# Tuning a minibinder against a bacterial STAS domain

The target is a bacterial STAS domain-containing protein: MSDSPGITTLRLRPSLDPTAIEELLRDLRKARNTAVVVEAGDVARVSTVALQALLSAWMTWRSDGHDFHVAAASPALVDAAALLGLPRDFLAREGLAS

The starting design is a 70-residue minibinder: SALEKAIKAAKKYVRENPEATRMEAMRVAMKYLIPELLQLDLDEYDRGSELVGAVEDAIEEVKEEVAEEA

The two are predicted to dock like this:
Amino acid sequence: MSDSPGITTLRLRPSLDPTAIEELLRDLRKARNTAVVVEAGDVARVSTVALQALLSAWMTWRSDGHDFHVAAASPALVDAAALLGLPRDFLAREGLAS
Amino acid sequence: SALEKAIKAAKKYVRENPEATRMEAMRVAMKYLIPELLQLDLDEYDRGSELVGAVEDAIEEVKEEVAEEA
């Protein structure tokens, strides 16, 4: 039971509205202390607060010492993050390389 | 404070660029907010959302002011 593989995969909804963000936060809290992969290829509509939620998760996992990365980030997500000037590493496809 | 700087910068930008979109003004503010947001963990999401919301409210306020001056 407590010796699960330690990797959690979450898929983001196409529209990151308040309901989707609440779902994401709930899922992330349950996945705390596991490595997390967020599948973001379907994202078409993204808000500033949705990006802030992902950034907070990324910082939390880095602090906890577990891997967190966003996989296959859609163009909409990448463009929004770039427009707002967010760190590019937060959406890097690969986890920590070295 | 970073929030005060973010609001000031966003309002200044909208006044100087009356046709600026909300996202363009938010970009200006984000330069000041990002260092603060990077210090918030997952349990502190609501605080980050409040900072973003305060800037968004300020942007709407100044856009209204600019529209009334026209």

The site is largely helical and hydrophobic. The binder's second helix lies against target Leu55, Met59, Leu83, Leu84 and Leu86. The loop that follows reaches target Leu28, Arg32 and Thr60, and the third helix meets target Leu25, Thr48, Val49 and Gln52.

All structures and outcomes here are model predictions, and none is an experimental result. Each design mutates the best binder so far, the incumbent, and is compared with it.

## 1. Asp41Glu + Val52His

Binder Asp41, in the loop, grazes target Ser56 and Thr60, while Val52, in helix 3, packs against target Thr48 and Val49. Is this pair of mutations expected to increase affinity?

Prediction: No; little change is expected, and the starting design stays.

Glu41 remains peripheral. His52 keeps the packing and hydrogen-bonds to target Thr48 and Gln52, but binder Tyr45 stops packing on that glutamine. The new bonds may merely repay the cost of taking polar groups out of water.

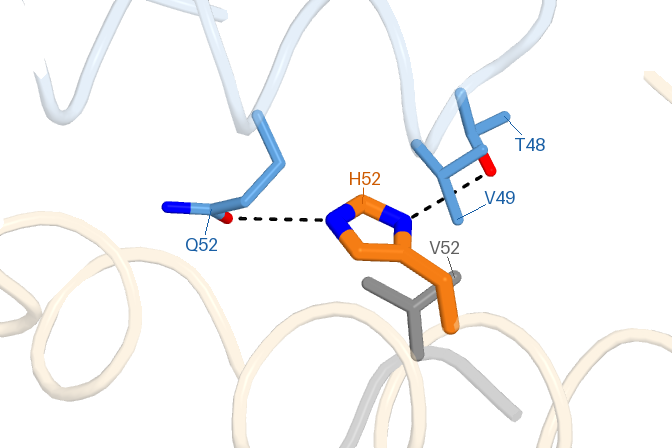
Val52His beside target Thr48, Val49 and Gln52, with the old side chain gray, the new one orange and the target's residues blue. Only one of the repeated predictions is pictured each time, with dashes for its possible hydrogen bonds; the text goes by what most predictions agree on, which may be fewer bonds.

## 2. Asp46Glu

Binder Asp46, in helix 3, has no lasting contact with the target. What would you expect a longer acid to do to binding strength, if anything?

Prediction: Probably nothing, so the incumbent stands.

Glutamate finds no partner either. The same charge, still away from the target, presumably leaves the interface as it was.

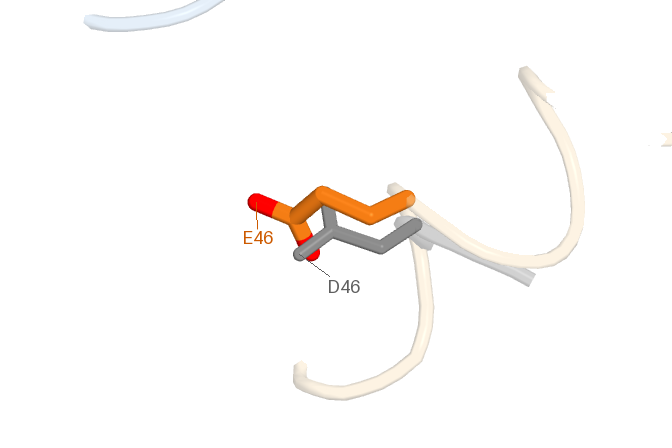
Asp46Glu, with no target residue near enough to draw.

## 3. Tyr45Leu + Glu56Arg

In binder helix 3, Tyr45 nestles among target Ile21, Leu25, Gln52 and Ala53, and Glu56 brushes target Thr48. Assume both mutations are introduced. Is binding predicted to drop?

Prediction: Yes, it is predicted to drop sharply, and the pair is discarded.

The model cannot place this binder with confidence. Losing a broad aromatic ring is a plausible cause, though the simultaneous charge reversal may contribute.

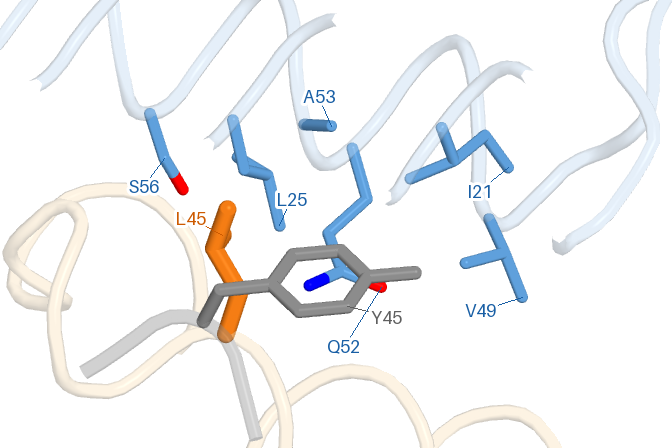
Tyr45Leu with target Ile21, Leu25, Val49, Gln52, Ala53 and Ser56.

## 4. Arg27Ala + Leu40Met

Binder Arg27, in helix 2, rests on target Leu83, and Leu40, in the loop, only skims target Ser56. Is affinity expected to increase?

Prediction: Yes, an increase is expected. This design becomes the incumbent.

Ala27 touches both target Leu83 and Leu84, and the Met40 backbone hydrogen-bonds to target Ser56. Binder Tyr45 gains a hydrogen bond to the target's Val49 backbone, and the backbones of binder Tyr45 and Ser49 bond to target Gln52. Removing a long, charged side chain beside two leucines may let the binder settle closer, but neither mutation can be credited alone.

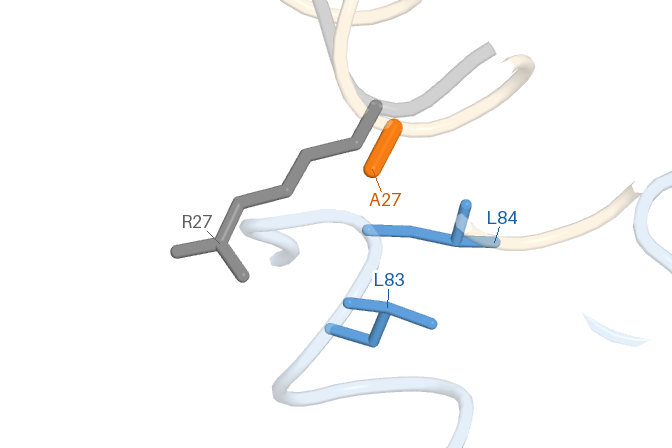
Arg27Ala beside target Leu83 and Leu84.

## 5. Asp41Pro

Binder Asp41 makes only glancing contact with target Ser56 and Thr60. What would proline here do to binding strength?

Prediction: Probably strengthen it. Pro41 joins Ala27 and Met40 in the incumbent.

The proline ring packs against target Thr60, and neighboring binder Leu42 gains a backbone-to-backbone hydrogen bond with target Ser56. Proline restricts backbone rotation, so it may hold the loop in a shape that suits the target, something the flexible glutamate of design 1 would not do.

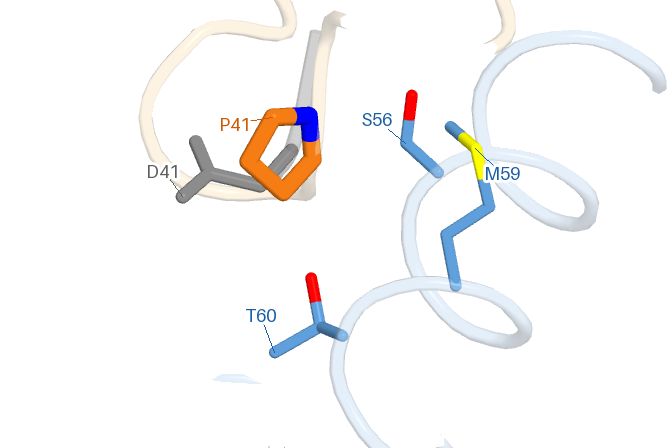
Asp41Pro with target Ser56, Met59 and Thr60.

## 6. Met26Val + Ala27Trp

In binder helix 2, Met26 lies against target Thr48 and Leu84, and Ala27 against target Leu83 and Leu84. With both mutated, is binding predicted to drop?

Prediction: Yes, a large drop is predicted, so Met26 and Ala27 remain.

Trp27 reaches target Val46, Leu51, Ala80 and Leu84. However, Val26 keeps only target Thr48, and binder Met23 loses target Leu83 and Leu84. The bulky ring may displace the helix, the shorter valine may leave a gap, or both.

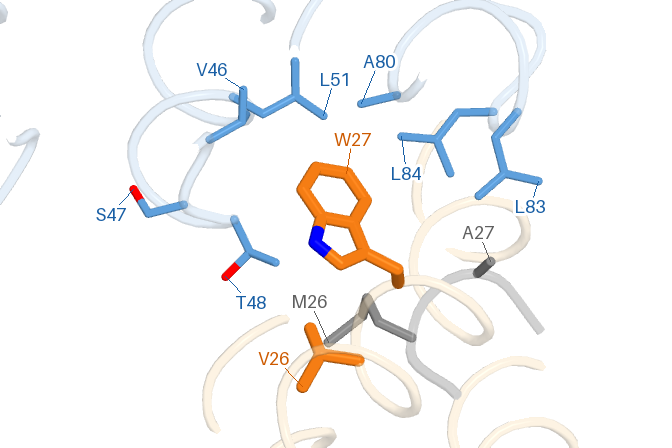
Met26Val + Ala27Trp with target Val46, Thr48, Leu51, Ala80, Leu83 and Leu84.

## 7. Ser49Ala

Binder Ser49, in helix 3, hydrogen-bonds through its backbone to target Gln52. Is alanine expected to increase affinity?

Prediction: No; no real change is expected, and serine stays.

Ala49 makes the same bond. Because that bond uses the main chain, the serine hydroxyl appears dispensable.

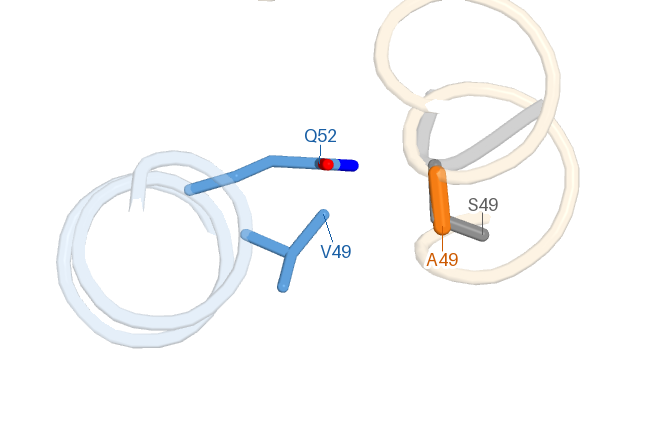
Ser49Ala beside target Val49 and Gln52.

## 8. Val52Ile

Binder Val52 sits against target Thr48 and Val49. What would one more carbon do to the strength of binding?

Prediction: Probably strengthen it. Ile52 is carried forward.

Isoleucine retains both contacts and extends to target Gln52. Histidine also reached that far in design 1, so the advantage may lie in filling the space with a nonpolar side chain that keeps valine's branched shape.

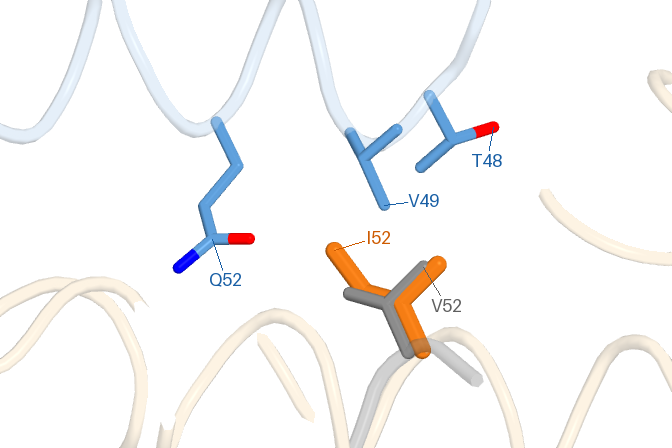
Val52Ile with target Thr48, Val49 and Gln52.

## 9. Leu37Asp

Binder Leu37, late in helix 2, leans on target Gln52. Suppose it becomes aspartate. Is binding predicted to fall?

Prediction: Yes, it is predicted to fall steeply. Leucine stays.

Asp37 makes no stable contact. Binder Leu38 also loses target Leu55 and Met59, and binder Ile34 loses target Gly85. A short, charged side chain probably prefers water to this surface, unsettling the packing around it.

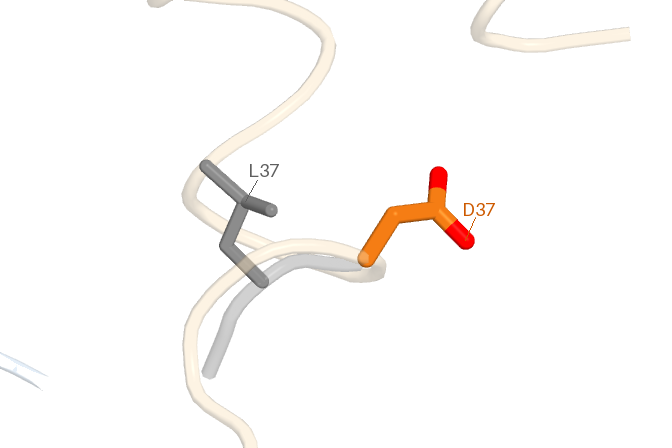
Leu37Asp, with the old binder overlaid on the new pose and no target residue near enough to draw.

## 10. Glu56His

Binder Glu56 just reaches target Thr48. Is histidine expected to raise affinity?

Prediction: No; affinity is expected to stay about level, and the incumbent is unchanged.

His56 has no regular partner on the target, which suggests that the glutamate's faint contact contributes little.

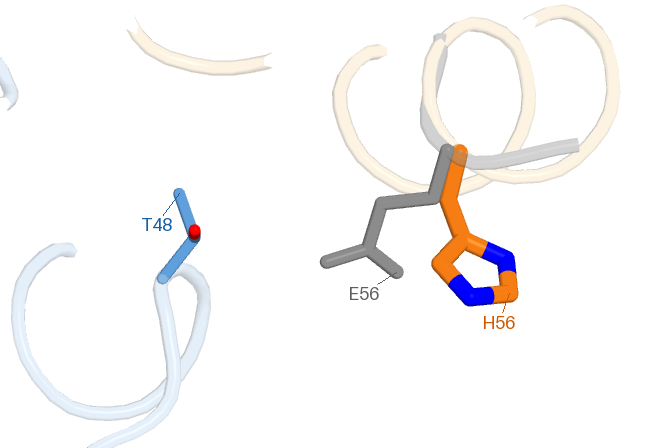
Glu56His near target Thr48.

## 11. Leu37Trp + Ser49Val

Binder Leu37 and Ser49 both meet target Gln52, one by packing and the other through a backbone hydrogen bond. What would enlarging both do to binding?

Prediction: Probably weaken it greatly. Neither mutation is kept.

Trp37 spreads over target Thr48, Gln52, Leu84 and Leu86 and hydrogen-bonds to the glutamine, while binder Val49 loses its backbone bond. The salt bridge from binder Asp43 to target Arg32 disappears, as does the bond from binder Tyr45 to the target's Val49 backbone. Added bulk at either position may shift the binder, spoiling established contacts even as it creates others.

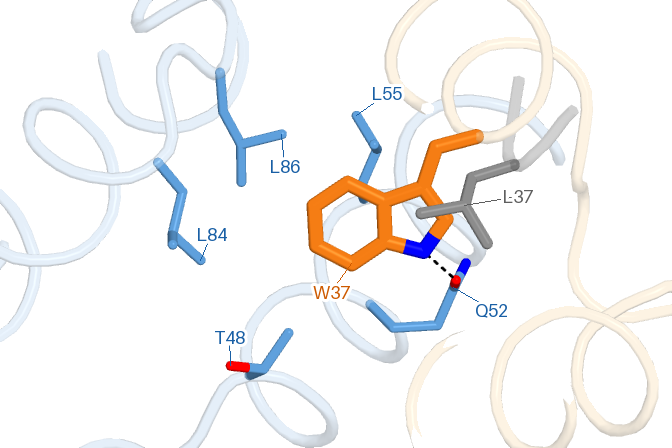
Leu37Trp with target Thr48, Gln52, Leu55, Leu84 and Leu86.

## 12. Tyr45Arg

Binder Tyr45 packs against target Leu25, Gln52 and Ala53, and hydrogen-bonds to target Gln52 and the Val49 backbone. With arginine in its place, is binding predicted to drop?

Prediction: Yes, it is predicted to drop, so tyrosine stays.

Arg45 still touches target Leu25 and Ala53 and bonds to target Gln52, but the link to target Val49 is gone. Tyrosine's rigid ring tipped with a hydroxyl seems to suit this spot, and neither arginine nor the leucine of design 3 offers that combination.

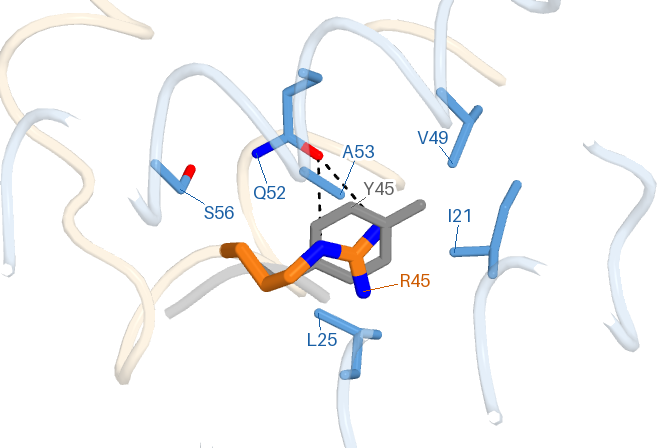
Tyr45Arg with target Ile21, Leu25, Val49, Gln52, Ala53 and Ser56.

## 13. Glu24Ser + Ile34Trp

In binder helix 2, Glu24 grazes target Leu83, and Ile34 covers target Gly85 and Leu86. Is this pair expected to increase affinity?

Prediction: No; little change is expected, and the incumbent holds.

Ser24 has no persistent contact. Trp34 packs against target Leu55 and Leu86 and hydrogen-bonds to the target's Leu84 backbone, while binder Met30 loses its hold on that leucine. The ring seems to fit, with gains and losses perhaps cancelling.

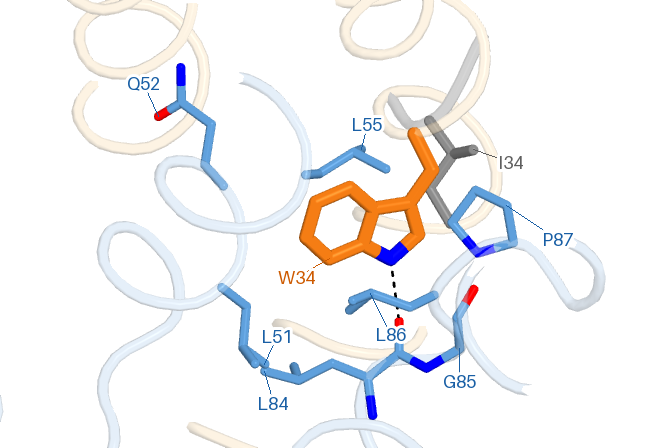
Ile34Trp with target Leu55, Leu84, Gly85, Leu86 and Pro87.

## 14. Met26Phe + Leu42His

Binder Met26 contacts target Thr48 and Leu84. Leu42, in the loop, packs against target Leu28 and Thr60, and its backbone hydrogen-bonds to that threonine. What would two ring side chains do to binding?

Prediction: Probably weaken it severely. The pair is set aside.

No reliable binding pose emerges, so contacts cannot explain the result. Phenylalanine may be too rigid to replace methionine, or histidine too polar for leucine's niche.

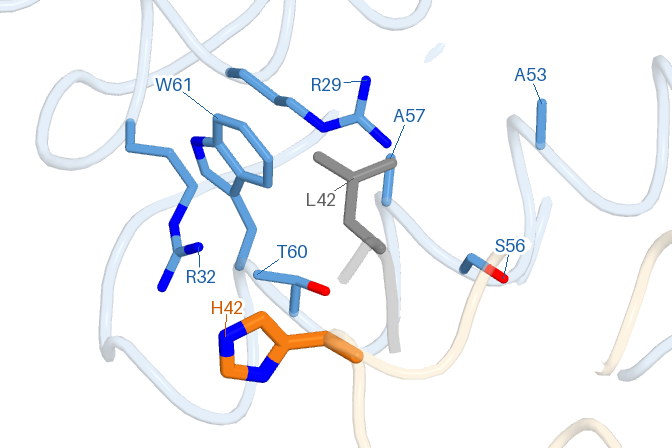
Leu42His overlaid on the earlier design's pose, with target Arg29, Arg32, Ala57, Thr60 and Trp61.

## 15. Leu37Glu + Leu38Gln

Binder Leu37 rests on target Gln52, and Leu38 on target Leu55 and Met59. Assume both become polar. Is binding predicted to drop?

Prediction: Yes, a large drop is predicted. Both leucines remain.

Neither replacement holds a contact, and binder Tyr45 loses its backbone bond to target Gln52. As in design 9, stripping hydrophobic surface from this end of the helix is the likely problem, though the share due to Leu38Gln is unknown.

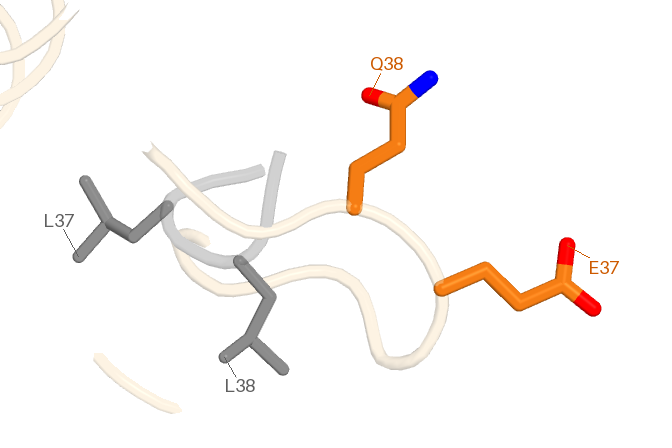
Leu37Glu + Leu38Gln, with the old binder overlaid on the new pose and no target residue near enough to draw.

## 16. Gly48Thr

Binder Gly48, in helix 3, makes only slight contact with target Gln52. Is threonine expected to increase affinity?

Prediction: No; a large decrease is expected, and glycine stays.

The new threonine packs against target Gln52, but binder Tyr45 loses its hydrogen bonds to target Val49 and Gln52, and binder Leu42 shifts off target Thr60. Glycine's lack of a side chain probably leaves room that this network needs.

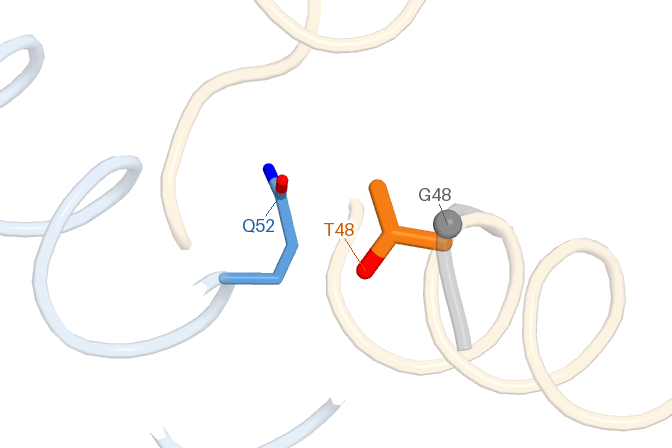
Gly48Thr beside target Gln52.

## What this target wants

The best binder is design 8: SALEKAIKAAKKYVRENPEATRMEAMAVAMKYLIPELLQMPLDEYDRGSELIGAVEDAIEEVKEEVAEEA

It carries Arg27Ala + Leu40Met + Asp41Pro + Val52Ile. Its interface is modelled with confidence, and it is predicted to bind far better than the starting design.

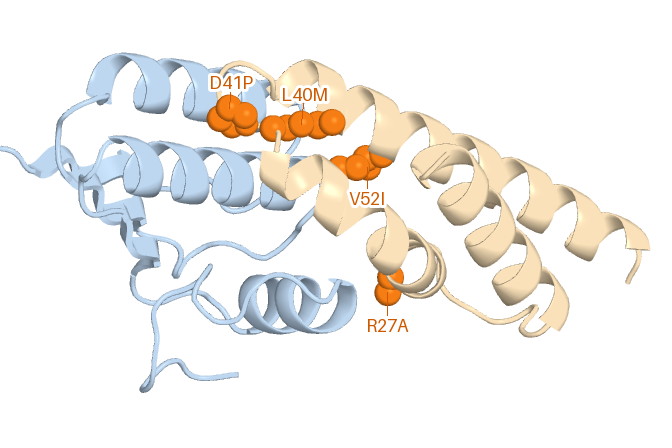
The final complex, with the target pale blue, the binder pale orange and side chains that differ from the start as orange spheres.

The predictions favor a hydrophobic face on binder helix 2. Met23, Met26, Ala27 and Met30 gather around target Leu84, Ile34 covers target Leu86, Leu37 meets target Gln52, and Leu38 lies on target Leu55 and Met59. In the binder's loop, they favor Pro41 between Met40 and Leu42, whose backbones bond to target Ser56 and Thr60, with Asp43 facing target Arg32. On binder helix 3, they favor tyrosine at 45, glycine at 48, a small residue at 49 and isoleucine at 52, all arranged around target Gln52.

They argue against acids at binder position 37, replacing Tyr45 and crowding position 48. Tryptophan at 27 or 37 and substitutions at 26, 38 or 42 also look risky, although each was tried only as part of a pair. Above all, the predictions favor side chains that add contact while leaving the existing packing and hydrogen bonds in place.